A tryptophan, flanked along its helix by a valine and methionines, marked the binding site on the target, subunit RPC3 of DNA-directed RNA polymerase III from Brassica, or possibly one domain of it. The binder was a helical miniprotein of 84 residues. Nothing was measured in the laboratory, and all structures and outcomes were computed.

Target sequence: MESVVMKRYGKETFRMFRYLSQEDHFVETEKIANASLTEKKDTPQILMKMWKDSYLHMQKLAVTGVYVPFQLWKVDKVIVWRKMLDEMYHASLNLSLRLTHELDSERESLLLPEGKLEGALKKRRKKIDAKTTLLSNARLDLDDAIMLFHDF

Starting binder: SEEEDEAAFRISIAIMFAEDFKAKGASEERLRRFLRRNLRLAALILETLPEAERYRRAVEEFAERASRGADPDEVIEELKRLLQ

Backbone model:
Amino acid sequence: MESVVMKRYGKETFRMFRYLSQEDHFVETEKIANASLTEKKDTPQILMKMWKDSYLHMQKLAVTGVYVPFQLWKVDKVIVWRKMLDEMYHASLNLSLRLTHELDSERESLLLPEGKLEGALKKRRKKIDAKTTLLSNARLDLDDAIMLFHDF
Amino acid sequence: SEEEDEAAFRISIAIMFAEDFKAKGASEERLRRFLRRNLRLAALILETLPEAERYRRAVEEFAERASRGADPDEVIEELKRLLQ
């Protein structure tokens, strides 16, 4: 939860990211501000936050006769892919820890044959079994997702 | 809310990669597999965001539709409408 809270983004950030993800090339700061309907004075700070979090590449373009280089921005799809996989691994780990806690709490009922389980305990056992299967399949799916990205 | 914005951001990333893989020639079957698996995993992440429950329910539904053979282009477009 702490990493999610620390990485929260406002609506302006969301609009800039969507615009940049669709452009598939470097885009200058003022163009991003215009396309995202964000004030020019606020835009560099928002882009720098995404850059510090590794969502964006930044490149400076020096133009003859201009003292300050233009800042160009592009979505770093490789890093975003890695961040997405890391978040999925963390979610899987968190689910695994929650399942271990549930299994420890239900230790006595889990030793009983399923035929002896009644009511709420049987329902909880089936829920735990389903989540365990989902976690196992999710880990296999991550391997396939990595292979899919690599093929392209 | 901030949780809803976080959920929308994560969903937009899934859309970005789905469209990128489609543009690079991924088959409908591979796109369905990508959508099914990644939306199910996104739902697990969104469980930690109770204010984003409507996003969590939607991605679970869309993952199920992909598993039943839904047109991946249709799923992508519905995800985009969810973010409007």

Each variant made one change to the baseline, the best design up to that point.

N38L replaced an asparagine in binder helix 2 that grazed target M84 and M88. The variant was predicted to bind far better and became the baseline. Leucine settled against target M84, while binder R40 and T48 gained contacts with target D141 and A91. A nonpolar side chain probably suited these methionines better than an amide, which is costly to bury without hydrogen bonds.

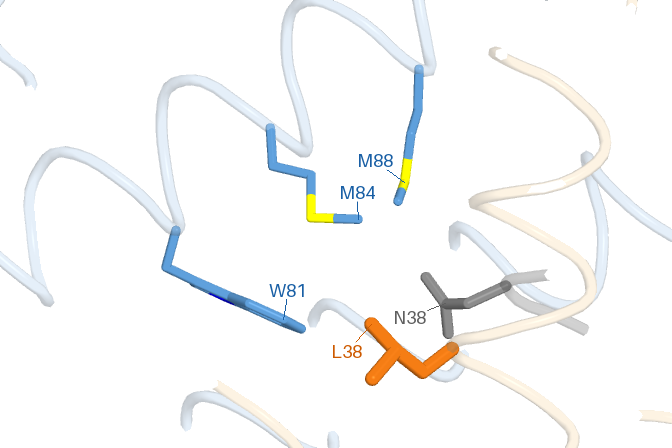
N38L near target W81, M84 and M88, with the old side chain gray, the new one orange and target residues blue. Each close-up shows one of several predicted models, with close polar atoms joined by dashes; the description keeps to bonds found in a majority of the models.

E6I changed a glutamate in binder helix 1 that rested against target Y9. Given this change, the model expected greatly diminished binding, and the baseline stood. Isoleucine touched target K7 instead, and binder I13 and L44 lost target Y55 and S92. A hydrophobic residue here may have shifted how the helix sat.

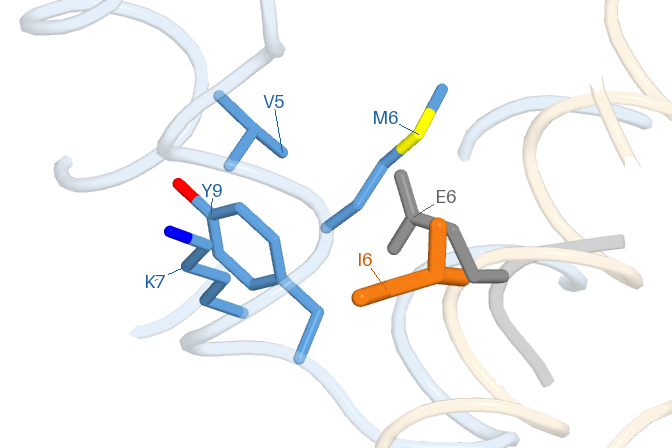
E6I with target V5, M6, K7 and Y9.

E6F put an aromatic ring in place of the same glutamate beside target Y9. The model suggested lower affinity than before, and the change was dropped. Phenylalanine met target M6, but binder F9, I13 and R40 lost target M50, Y55 and D141, respectively. Both hydrophobic replacements thus loosened packing farther along helix 1, a possible reason for their results.

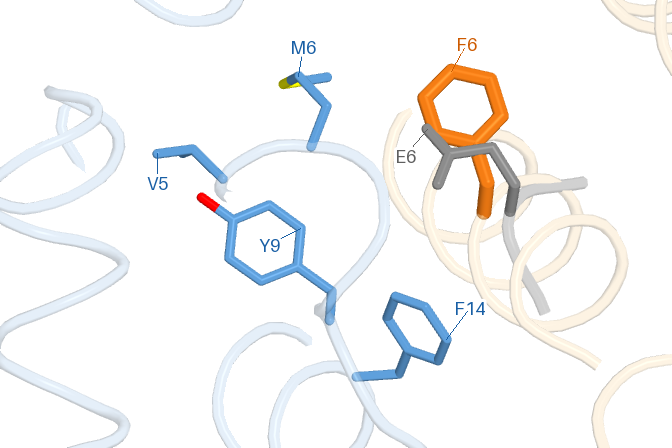
E6F with target V5, M6, Y9 and F14.

F17Q replaced a phenylalanine in binder helix 1 that lay against target V80, W81 and M84. Assessed against the target, the variant showed a predicted loss in affinity and was set aside. Glutamine retained only W81, and a new salt bridge from binder E2 to target R8 did not compensate. The smaller, polar side chain probably left this hydrophobic patch poorly covered.

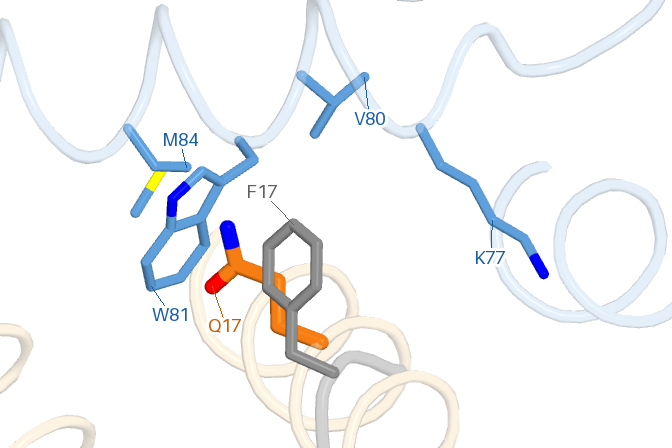
F17Q with target K77, V80, W81 and M84.

F21L shrank a residue in binder helix 1 that touched the target's terminal F152. Its computed effect on binding was about neutral, so the baseline remained. Leucine made no lasting contact with the target, which suggested that this aromatic pairing contributed little.

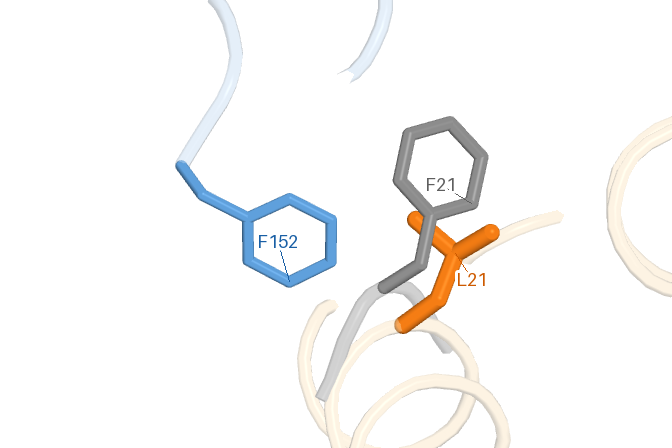
F21L with target F152.

L49F enlarged a residue in the binder loop after helix 2 that had no persistent contact with the target. With this change, the baseline was outperformed in the prediction, and L49F was carried forward with N38L. Phenylalanine likewise stayed clear of the target, and binder R40 lost target D141. The contacts did not explain the gain.

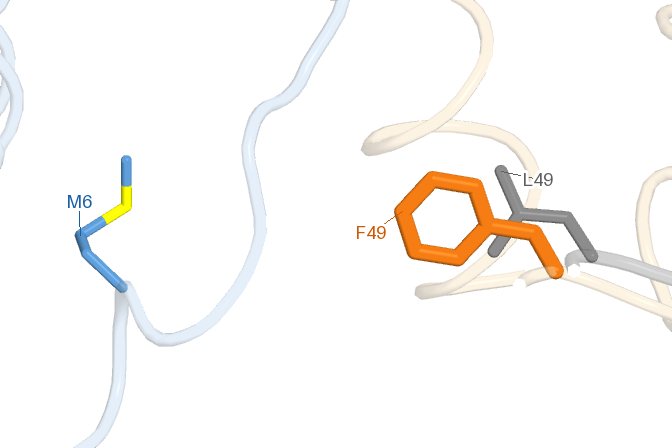
L49F with target M6.

E6Q removed the charge from the binder glutamate next to target Y9. This variant was predicted to bind about as well as the baseline and was not retained. Glutamine held no stable target contact, so neither the charge nor the Y9 contact seemed necessary. Taken with E6I and E6F, this pointed to a preference for a polar side chain.

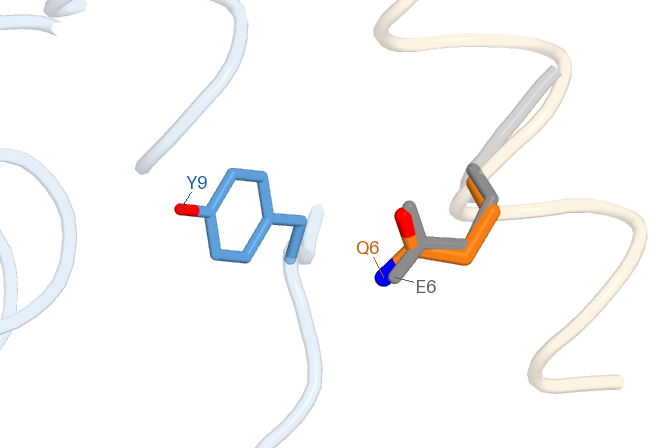
E6Q with target Y9.

F17H altered the binder phenylalanine that, in this baseline, contacted target V80, W81, M84 and F152. The model expected diminished binding, and phenylalanine stayed. Histidine kept only W81, while binder D20 and K24 lost their hold on target F152. A ring alone was evidently insufficient, perhaps because histidine is smaller and more polar.

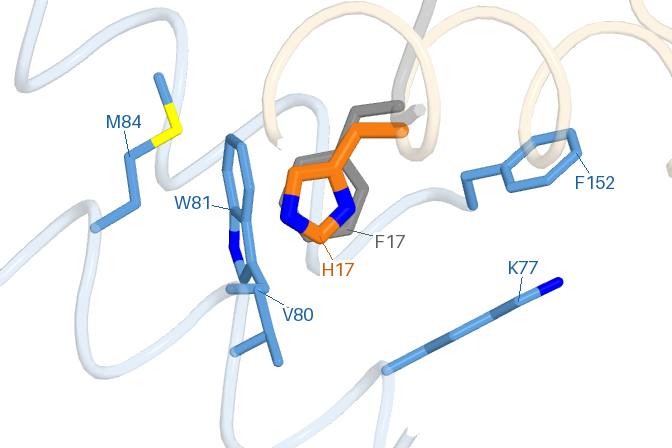
F17H with target K77, V80, W81, M84 and F152.

L83Q replaced a leucine in binder helix 4 that only brushed target F14. The model suggested that affinity stayed roughly where it was, and the change was not adopted. Glutamine lay against target F14 and formed a hydrogen bond with target R18. Such bonds at an interface edge compete with water, which may be why this one brought no clear benefit.

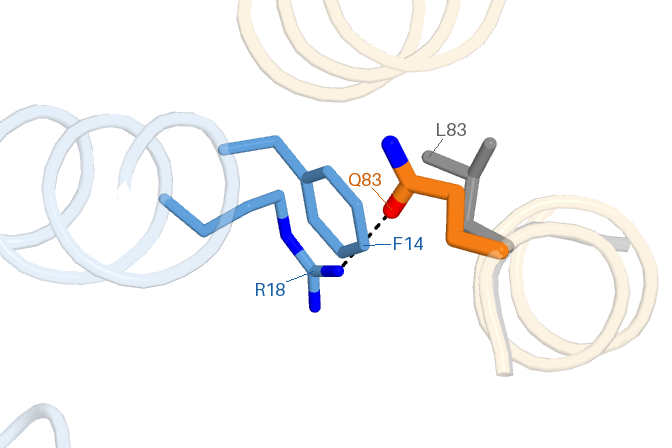
L83Q with target F14 and R18.

E47V changed a glutamate in binder helix 2 that leaned on target L134. The variant registered essentially no change in predicted affinity, leaving the baseline in place. Valine made only glancing contact with target R98 and L134. Binder L41 gained target M84 as binder L44 lost target A91, and these shifts may have offset each other.

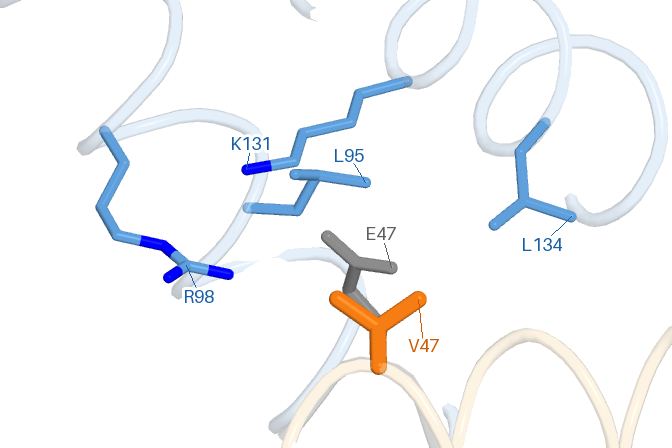
E47V with target L95, R98, K131 and L134.

F17W introduced a larger ring where the binder phenylalanine met target V80, W81, M84 and F152. Judged against the baseline, the computed effect was a large reduction in binding, and the variant was discarded. Tryptophan kept V80 and W81 but exchanged M84 and F152 for target K77 and F149, while binder M16 lost target V75. With smaller polar residues also disfavored, the patch appeared to need both the size and the nonpolar character of phenylalanine.

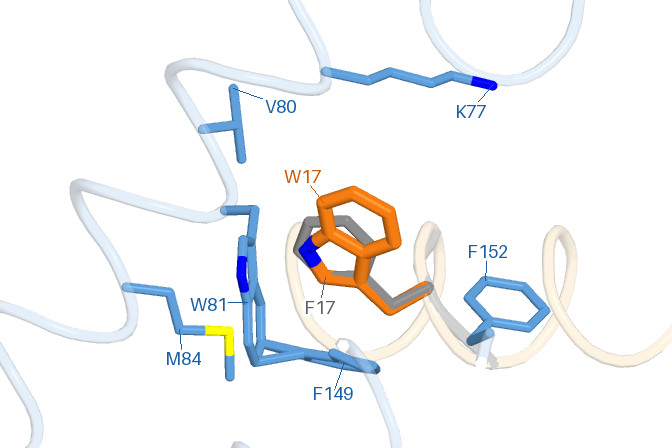
F17W with target K77, V80, W81, M84, F149 and F152.

Q84S shortened the binder's last residue, which made no regular contact with the target. The variant roughly matched the baseline in predicted binding and was not kept. Serine also stayed out of reach, as might be expected of a free chain end. A distant salt bridge appeared between binder E2 and target R8, without evident benefit.

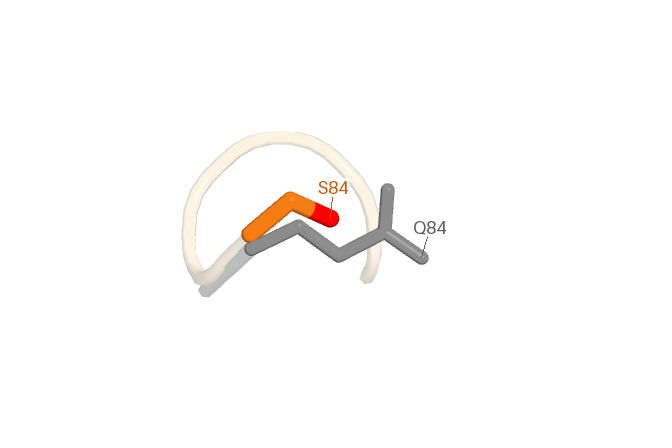
Q84S, with no target residue near enough to be drawn.

I45Y replaced an isoleucine in binder helix 2 that nestled against target M84, E87 and M88. This variant was predicted to bind far worse, so isoleucine was retained. Tyrosine merely skimmed E87 and lost both methionines, and binder T48 parted from target A91. The long, rigid ring probably could not fit where the compact side chain had.

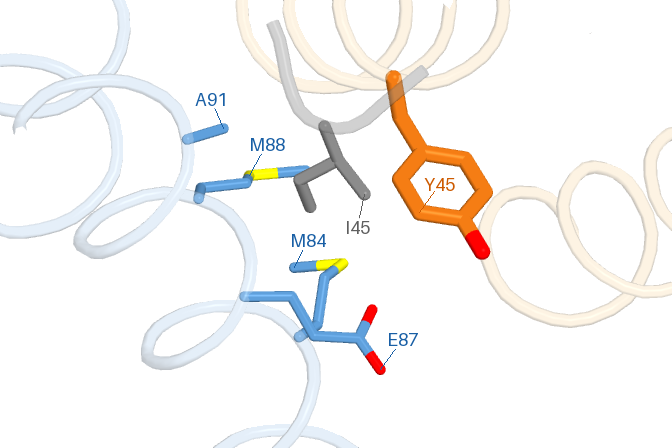
I45Y with target M84, E87, M88 and A91.

S12V changed a serine in binder helix 1 that touched target R18. Given this change, the model expected improved binding, and S12V joined the baseline. Valine contacted target F14 and F17 as well as R18. Binder E19 also gained a salt bridge to target R18, and the backbone of binder L83 a hydrogen bond to target K11. The methyl groups probably filled space beside the aromatic rings that serine had left open.

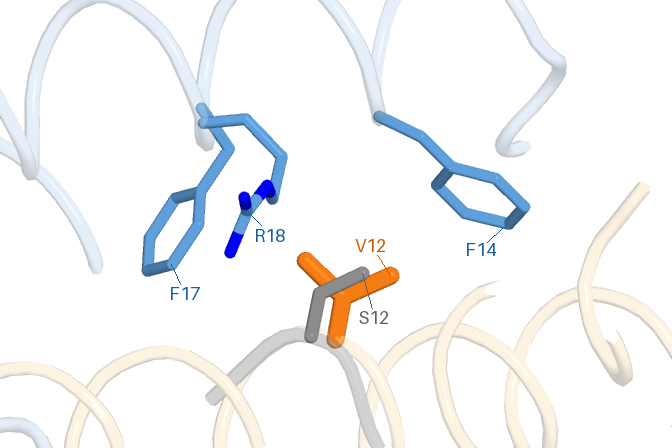
S12V with target F14, F17 and R18.

D5L replaced an aspartate in binder helix 1 that formed a salt bridge with target R8 and touched target Y9. The model left affinity about where it had been, and the baseline was unchanged. Leucine turned to target G10 and K11. Binder L41 gained target D141 and L142, whereas binder F9, I13 and M16 lost target Y9, Y55 and F17, respectively. The gains and losses may have balanced.

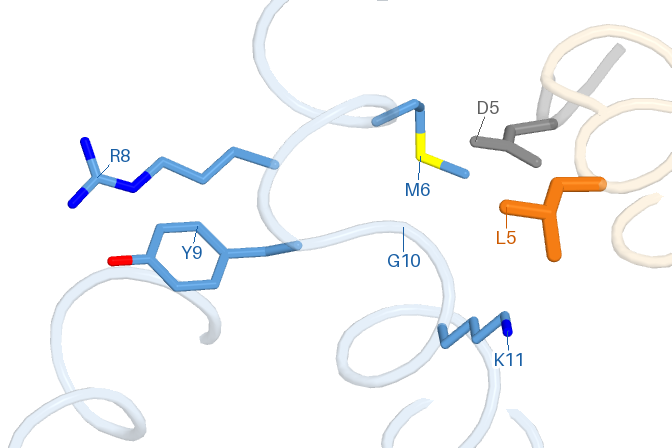
D5L with target M6, R8, Y9, G10 and K11.

R40E reversed the charge of a residue in binder helix 2 that lay against target N137. The variant showed a loss in predicted affinity and was not taken forward. Glutamate sat close to the similarly charged target D141, and binder R37 and L44 lost target L148 and M88. Repulsion from this acidic stretch of the target was the likely cause.

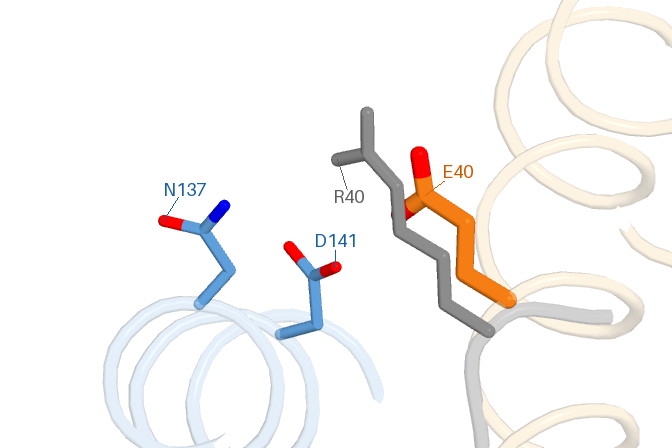
R40E with target N137 and D141.

The best design overall carried S12V, N38L and L49F. It was predicted to bind far better than the starting binder, and its interface was modelled with confidence.

Final binder: SEEEDEAAFRIVIAIMFAEDFKAKGASEERLRRFLRRLLRLAALILETFPEAERYRRAVEEFAERASRGADPDEVIEELKRLLQ

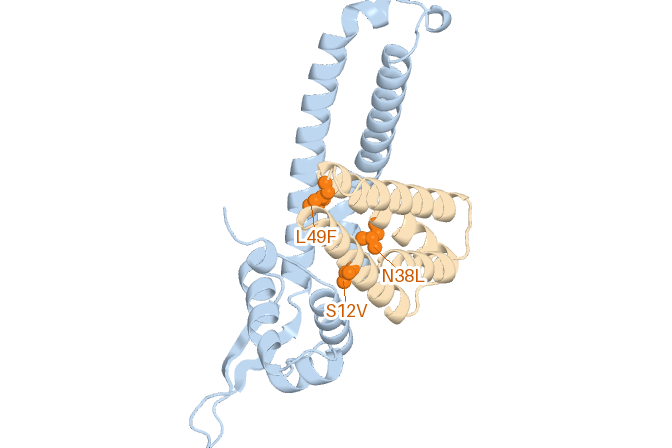
The whole final complex, with the target pale blue, the binder pale orange and side chains that differ from the start as orange spheres.

The predictions favored a closely fitted hydrophobic center over target V80, W81, M84 and M88. On the binder, this meant phenylalanine at 17, isoleucine at 45 and leucine at 38, which rested on target W81 in the final model, with binder L41 and L44 extending the patch. Target F14 and F17 formed a second nonpolar surface, covered by binder F9, I13 and M16 and better served by valine than serine at binder position 12. Phenylalanine was also preferred at binder position 49, for reasons that remained unclear.

Around this center, the modelled interface paired opposite charges. Binder R36 and R37 met target D141 and D144, with binder R40 nearby, while binder E19 and D20 met target R18 and K77. Binder positions 5, 21, 47, 83 and 84 tolerated the changes tried. The predictions argued against hydrophobic residues at binder position 6, polar or oversized residues at 17, a bulky ring at 45 and a negative charge at 40.